# A minibinder against an Idiomarina GIY-YIG nuclease family protein

The target was a GIY-YIG nuclease family protein from Idiomarina sp. 29L, and the sequence used may represent a single domain of it.

Target sequence: MSWFVYILKCSDNTYYTGVTKDLKRRVEEHNGDDKKAAKYTKSRRPVCLFWSEPHESRSSACQREAAIKRMRRTEKVELASGV

Starting binder, 84 residues: GEEEELSEEEQDIILRSIFRNQFLLLYMSGGLSALTEESVRKLYRKIMRYMRQAGYSEAARKRFWKRIEKDPLKYAKEALRELQ

The two are predicted to dock like this:
């Protein structure tokens, strides 16, 4: 019963943040499903899963998503380094 | 591109994180049985396509690919240790 907050690294070197219950399905949609992909990621393919974090609730995941969207690029890289 | 302005260390952090997470997705799809030499090679080709589109230099791409050629399953084995 996990929610995931995730960050994708896009081919134009930008980042996309989202929330999902199924990481694999959602990343596949971003890369290959023109109807279900976000407009932002569809035009910036391929995109790669860069970071993810499990959450027990949708509310917790959404709060984290909002915080991540405010992060600078360097802060996102720091998430990936495990610090 | 902006990736060319990053230090080699920062580029390596980004690429390792991308690989670890793409590997995690593969593992989530079918556990250990999903981790074959072929599926891992497909994953590396996907990352290489990303690197070309993202503007990584030929030197950076060659360095990454060289690691793969030596032992395609090396990074998968490393990720398995992290899951334990």
């Amino acid at each position: 019963m996990s929610w995931f907050v995730y960050i994708l690294k896009c081919s134009d070197n930008t980042y996309y943040t989202g929330v999902t219950k199924d990481l694999k399905r959602r990343v596949e949609e971003h890369n290959g499903d023109d109807k279900k992909a976000a407009k932002y990621t569809k035009s910036r393919r391929p995109v790669c899963l860069f970071w993810s974090e499990p959450h027990e609730s949708r509310s917790s995941a959404c709060q984290r998503e909002a915080a991540i969207k405010r992060m600078r690029r360097t802060e996102k890289v720091e998430l990936a380094s495990g610090v | 591109g902006e990736e060319e302005e990053l230090s080699e260390e920062e580029q390596d952090i980004i690429l390792r994180s991308i690989f670890r997470n793409q590997f995690l997705l593969l593992y989530m799809s079918g556990g250990l049985s999903a981790l074959t030499e072929e599926s891992v090679r497909k994953l590396y080709r996907k990352i290489m396509r990303y690197m070309r589109q993202a503007g990584y230099s030929e030197a950076a791409r060659k360095r990454f690919w060289k690691r793969i050629e030596k032992d395609p399953l090396k990074y998968a084995k490393e990720a398995l240790r992290e899951l334990q």

The site centered on the target's strand residues Cys48 to Ser52, together with Lys9, Cys10 and the nearby Ser11, Asn13 and Pro46. Target helices flanked it, with Leu23, Lys24 and Val27 on one side and Val77, Ala80 and Ser81 on the other. The binder laid helix 1 across this surface, while helix 2 met the region around the target's Lys9 and Pro46.

Every structure and binding outcome here is a computed prediction, and none was measured in the laboratory. A script chose the changes, and each trial was built on and compared with the baseline, meaning the best design up to that point.

## Helix 1 and the N-terminal loop

Trial 1 changed the binder's Ser29 to Gln, which was predicted to destabilize the complex. Both side chains lay against the target's Lys24 at the edge of the site. The longer, more flexible glutamine found no new partner, though the contacts gave no clear reason for the loss.

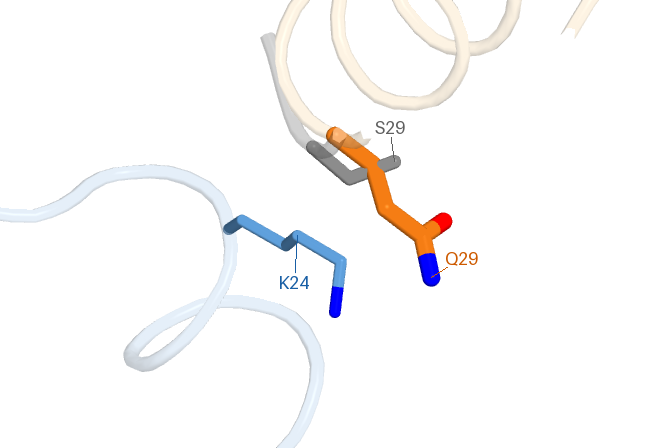
Ser29 to Gln beside the target's Lys24, with the old side chain in gray, the new one in orange and the target in blue. Here and below, any dashes link polar atoms that lie close in one sampled model; some don't hold up in repeat predictions, and the text doesn't count them.

In trial 2, changing the binder's Ile13 to Thr was computed to be about neutral. Isoleucine had rested on the target's Val77, Ala80 and Ser81, whereas the smaller, more polar threonine only grazed Val77 and Ser81. Full coverage of this patch was apparently not essential. The baseline kept Ile13.

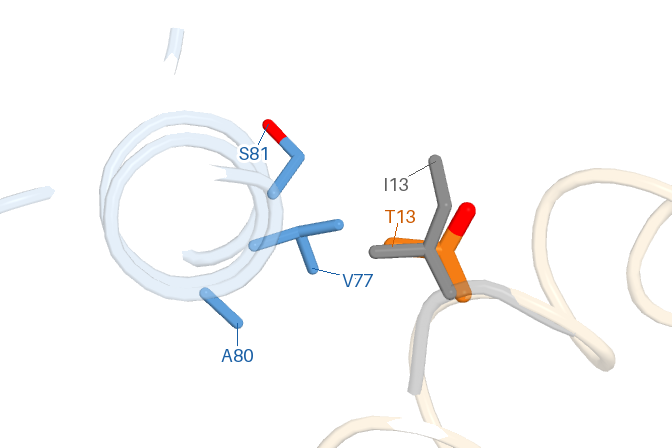
Ile13 to Thr, with the target's Val77, Ala80 and Ser81.

Trial 3 shortened the binder's Glu2 to Asp and was predicted to stabilize the complex. The glutamate, in the N-terminal loop, had no lasting contact with the target, while aspartate came lightly against the target's Asp12, Asn13 and Arg73. A shorter acid may have settled more readily near the arginine, but such faint contacts explained little. Asp2 entered the baseline.

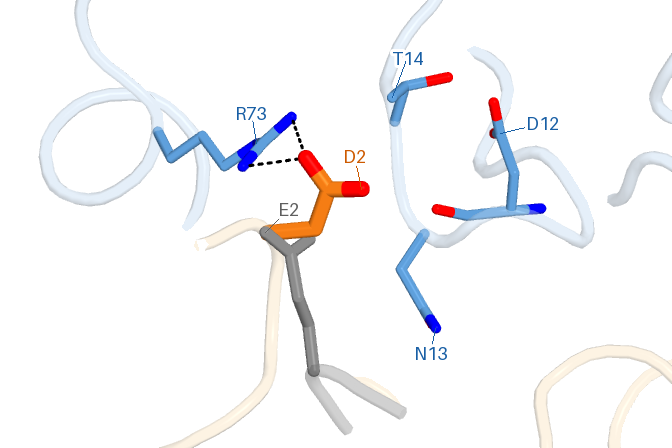
Glu2 to Asp near the target's Asp12, Asn13, Thr14 and Arg73, with the old binder laid onto the new pose.

Trial 4 combined the binder changes Glu3 to Asn and Ser17 to Gln, and the pair was computed to be strongly unfavorable. Glu3 had formed a salt bridge with the target's Lys9 and touched its Asn13, and the neutral asparagine kept neither contact. Gln17, in helix 1, retained serine's hydrogen bond to the backbone of the target's Phe50 and also reached Ala80. Elsewhere, the binder's Gln22 came away from the target's Cys48. Either the lost charge pair or the added bulk could have been responsible.

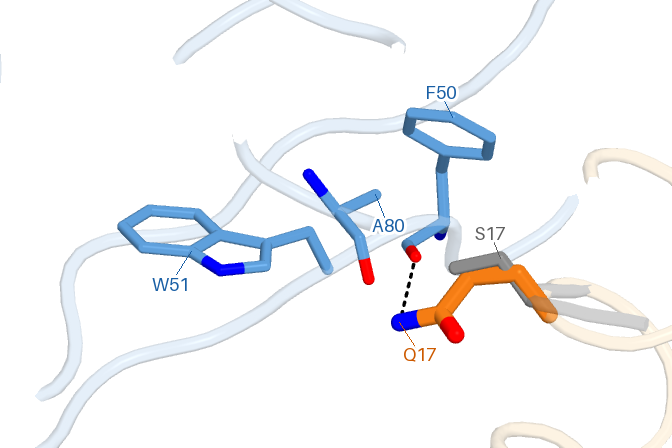
Ser17 to Gln, with the target's Phe50, Trp51 and Ala80.

## The loop after helix 2 and the body of helix 1

Changing the binder's Tyr56 to Phe in trial 5 was predicted to destabilize the complex greatly. The tyrosine, in the loop after helix 2, had no persistent target contact. Phenylalanine leaned on the target's Lys9, and the binder's Gln53 lost touch with the target's Pro46. Removing the hydroxyl may have disturbed how the loop and helix sat, although the contacts did not account for so large an effect.

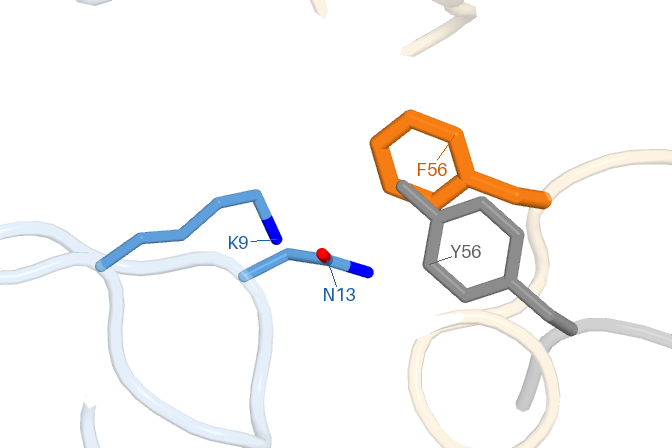
Tyr56 to Phe, with the target's Lys9 and Asn13.

Trial 6, the binder's Leu15 to Ala, was computed to be favorable. Neither residue made steady contact with the target, so the effect was presumably indirect, perhaps through alanine's small size and its preference for helices. The binder's Ile14 gained contact with the target's Lys9, and Ile18 with Phe50. The binder's Tyr50 traded its hydrogen bond to Lys9 for one to the backbone of the target's Cys10. The Ile14 contact and the Cys10 bond had also appeared in trial 5, so they were no guarantee of improvement. Ala15 was carried forward.

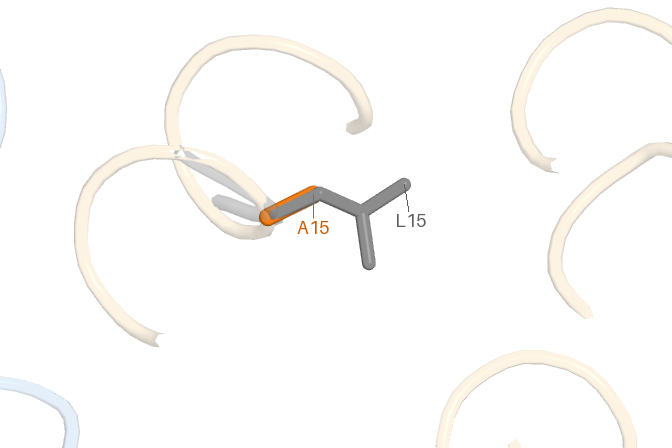
Leu15 to Ala, with no target residue close enough to be drawn.

In trial 7, the binder's Glu3 to Ala and Ile13 to Leu were together predicted to be severely destabilizing. In this baseline, Glu3 no longer held a steady target contact, and Ile13 only brushed the target's Val77, Ala80 and Ser81. The variant could not be placed reliably on the target, which left no new contacts to interpret and no way to divide the blame.

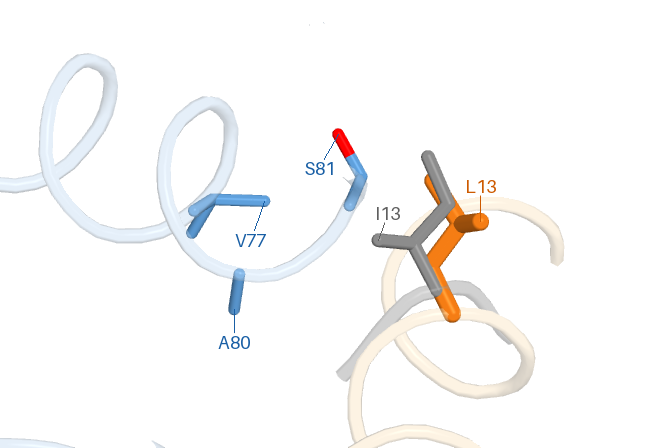
Ile13 to Leu, with the target's Val77, Ala80 and Ser81.

Trial 8 lengthened the binder's Asn21 to Gln, a change computed to be unfavorable. Asparagine sat against the target's Leu49, Phe50 and Trp51, and hydrogen-bonded to the Phe50 backbone and to Ser52. Glutamine kept those neighbors, but its backbone partner shifted from Phe50 to Ser52, and the binder's Gln22 lost contact with the target's Cys48. The extra methylene probably carried the amide past its best position on the strand.

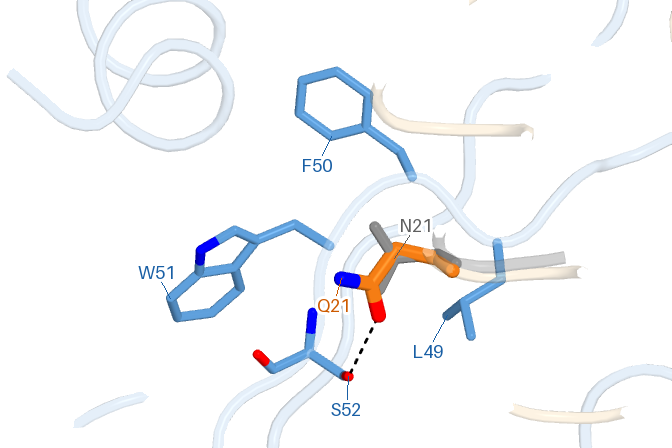
Asn21 to Gln, with the target's Leu49, Phe50, Trp51 and Ser52.

## The target's strands and Arg73

Trial 9 changed the binder's Tyr50 to His and was predicted to destabilize the complex sharply. From helix 2, tyrosine had lain against the target's Lys9, Cys10, Ser11 and Cys48, with a hydrogen bond to the Cys10 backbone. No dependable binding arrangement emerged for the variant. Histidine is shorter and more polar, and plausibly could not cover that surface while reaching the same backbone.

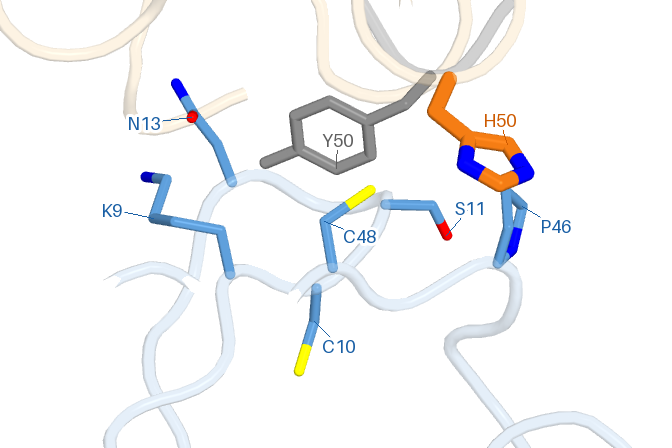
Tyr50 to His among the target's Lys9, Cys10, Ser11, Pro46 and Cys48, with the variant laid onto the earlier design's pose.

Trial 10 made the binder's Ser17 to Gln change alone, and it was computed to be highly unfavorable. Serine had bonded to the backbone of the target's Phe50 while fitting against Phe50 and Ala80. With glutamine, the binder's position became uncertain. This change could therefore have been enough to cause the loss in trial 4.

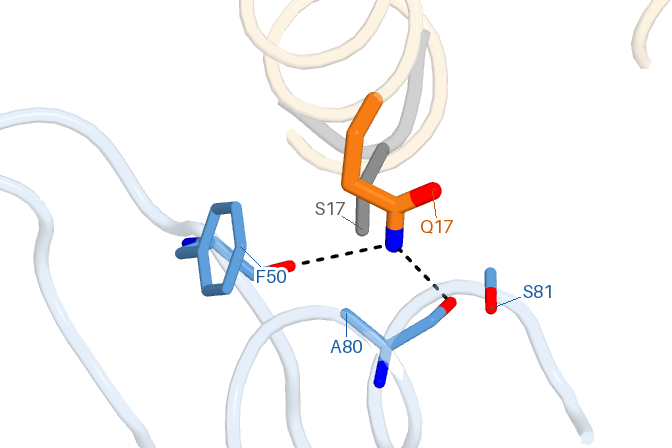
Ser17 to Gln, with the target's Phe50, Ala80 and Ser81.

In trial 11, the binder's Glu3 to Asn and Glu5 to Pro were jointly predicted to stabilize the complex. Neither glutamate had been holding on to the target. Afterward, Asn3 lightly touched the target's Arg73, and the backbones of the binder's Asp2, Glu4 and Pro5 hydrogen-bonded to that arginine. The binder's Ile13 also settled onto the target's Val77, while Ile18 left Phe50. Proline restricts backbone motion and may have helped present the loop's carbonyls to the arginine, but neither change was tested alone. Both joined the baseline.

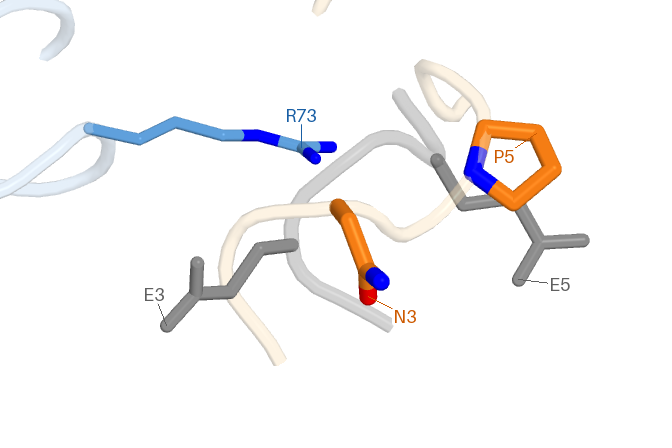
Glu5 to Pro and Glu3 to Asn, with the target's Arg73.

Trial 12 paired the binder's Ser17 to Gln with Lys46 to Asp, and the result was computed to be unfavorable. Position 46, in helix 2, had no steady target contact with either charge. Gln17 kept the bond to the target's Phe50 backbone and added one to the Ala80 backbone. However, the binder's Asp2 and Pro5 lost their backbone bonds to the target's Arg73, and Ile13 lifted off Val77.

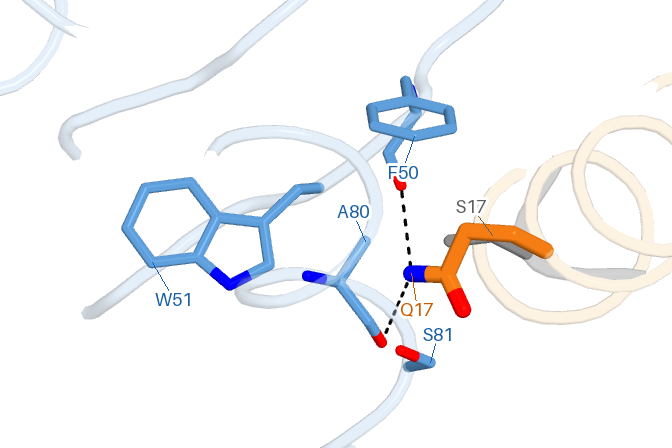
Ser17 to Gln, with the target's Phe50, Trp51, Ala80 and Ser81.

The binder's Ser17 to Gln, made alone on this baseline in trial 13, was predicted to cause a large destabilization. Glutamine again bonded to the backbones of the target's Phe50 and Ala80, yet the binder's Pro5 lost Arg73, Ile13 lost Val77 and Asn21 lost Trp51. A long side chain in this close fit probably displaced helix 1, costing more than the added bond returned. The milder loss in trial 12 suggested that Asp46 softened the effect, for reasons the contacts did not show.

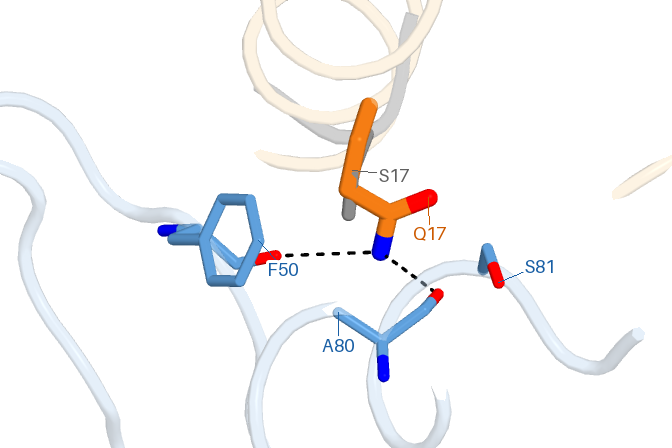
Ser17 to Gln, with the target's Phe50, Ala80 and Ser81.

## The surface around the target's Lys9 and Cys48

Trial 14 changed the binder's Ser29 to Ala and Tyr50 to His, a combination computed to be very unfavorable. Alanine still touched the target's Lys24. Histidine kept the target's Lys9 and Cys48, but gave up tyrosine's contacts with Cys10 and Pro46, including the backbone hydrogen bond. The binder's Ala54 also left the target's Ser11, and the N-terminal loop rearranged around Arg72 and Arg73. Helix 2 thus appeared less well seated.

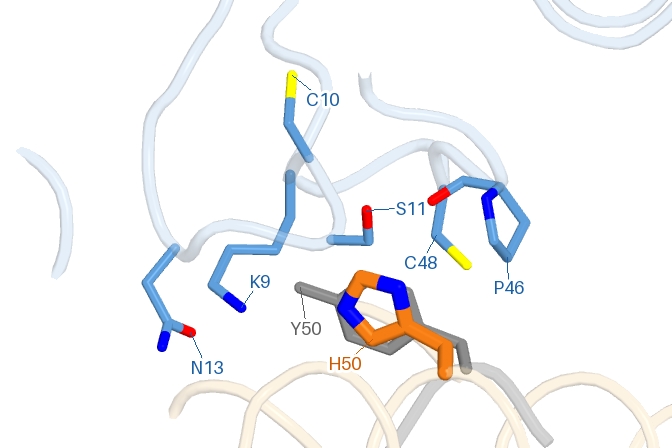
Tyr50 to His, with the target's Lys9, Cys10, Ser11, Pro46 and Cys48.

In trial 15, the binder's Asn21 to Gln together with Tyr50 to His was predicted to destabilize the complex severely. The original residues had bonded to the target backbone at Phe50 and Cys10, respectively, and the variant had no trustworthy placement. Each change had been unfavorable alone on an earlier baseline, and together they may have loosened both helices.

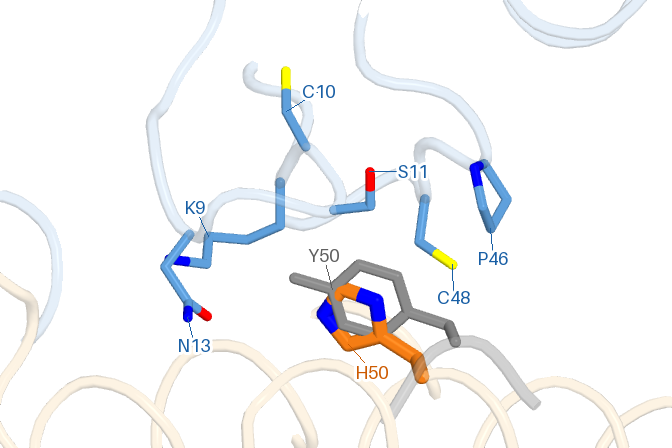
Tyr50 to His near the target's Lys9, Cys10, Pro46 and Cys48, with the variant laid onto the earlier design's pose.

Trial 16 applied only the binder's Tyr50 to His and was computed to be unfavorable. Histidine touched the target's Lys9, Cys10 and Cys48, but bonded to the backbone of Pro46 instead of Cys10. The binder's Pro5 lost its bond to the target's Arg73, although Asp2 and Leu6 made new contacts there. The smaller ring evidently offered an incomplete substitute. Because the loss was milder than in trials 14 and 15, Ala29 and Gln21 had probably added costs of their own.

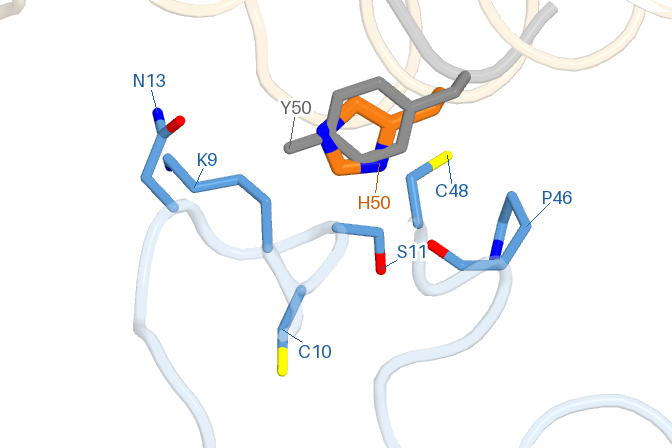
Tyr50 to His, with the target's Lys9, Cys10, Ser11, Pro46 and Cys48.

Trial 17 joined the binder's Gly1 to Ser with Tyr50 to His, and this was predicted to destabilize the complex. Serine, like glycine, only skimmed the target's Arg73. Histidine hydrogen-bonded to the target's Lys9 and the Pro46 backbone, but again lacked the bond to Cys10. The outcome resembled that of histidine alone, suggesting that the terminal serine mattered little.

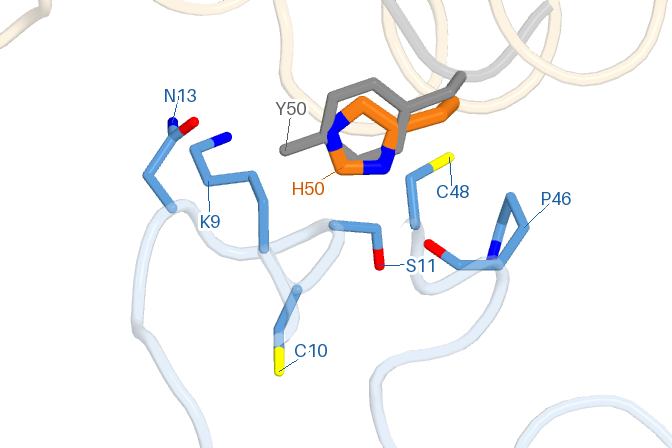
Tyr50 to His, with the target's Lys9, Cys10, Asn13, Pro46 and Cys48.

The binder's Ile18 to Met and Trp65 to Lys, combined in trial 18, were computed to be strongly unfavorable. Methionine lay against the target's Lys9 and Cys48 just as isoleucine had, and position 65, in helix 3, had no steady target contact before or after. The contacts did not explain the result. Methionine's flexibility or the loss of a large aromatic residue from the binder's fold could have contributed, but the changes were not separated.

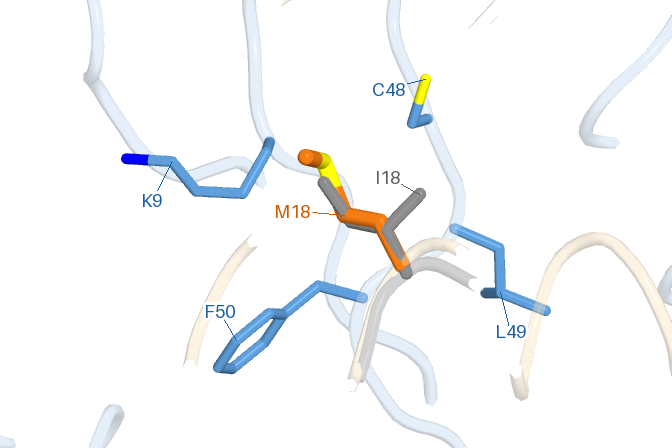
Ile18 to Met, with the target's Lys9, Cys48, Leu49 and Phe50.

## The resulting complex

The best design overall came from trial 11 and carried Glu2 to Asp, Glu3 to Asn, Glu5 to Pro and Leu15 to Ala. It was predicted to form a far more stable complex than the starting binder, and its interface was modelled with confidence.

Final sequence: GDNEPLSEEEQDIIARSIFRNQFLLLYMSGGLSALTEESVRKLYRKIMRYMRQAGYSEAARKRFWKRIEKDPLKYAKEALRELQ

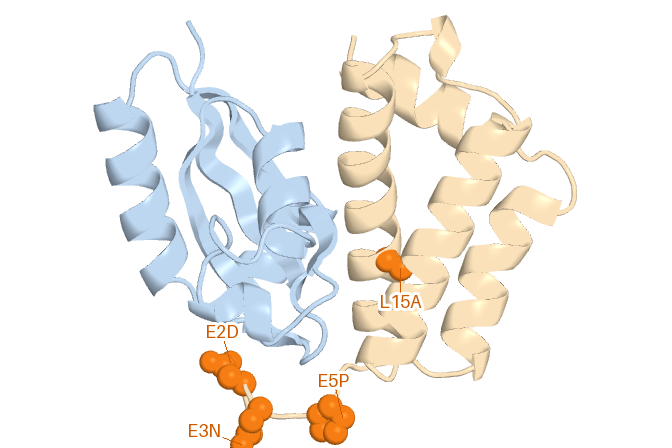
The whole final complex, with the target in pale blue, the binder in pale orange and the side chains that differ from the start as orange spheres.

## What the target wants from a binder

The predictions favored short polar side chains facing the target's central strand. The binder's Ser17 and Asn21 both bonded to the backbone of the target's Phe50, and Gln22 to that of Leu49. Around them, the binder's Ile14 and Ile18 covered the target's Lys9, Phe50 and Cys48, while Leu25 met Leu23, Lys24, Val27 and Leu49. These hydrophobic positions and Gln22 were never varied alone, so their importance was inferred from contacts. At the binder's margins, position 13 tolerated threonine, and serine was preferred at position 29.

On helix 2, the predictions favored tyrosine at position 50, with a ring to cover the target's Lys9 and Cys48 and the reach to bond to the Cys10 backbone. The binder's Gln53 and Ala54 extended that contact to the target's Ser11, Asn13 and Pro46. The target's Arg72 and Arg73 suited acids and exposed backbone carbonyls: in the final model, the binder's Asp2 paired with Arg72 and Glu10 with Arg73, and the proline-containing loop bonded to Arg73 through its backbone.

The changes to avoid in the binder, according to the predictions, were glutamine at 17, 21 or 29, histidine at 50 and phenylalanine at 56. Positions without steady target contact also mattered, as the preference for Ala15 and Tyr56 showed, and a new hydrogen bond was not in itself a sign of stronger predicted binding.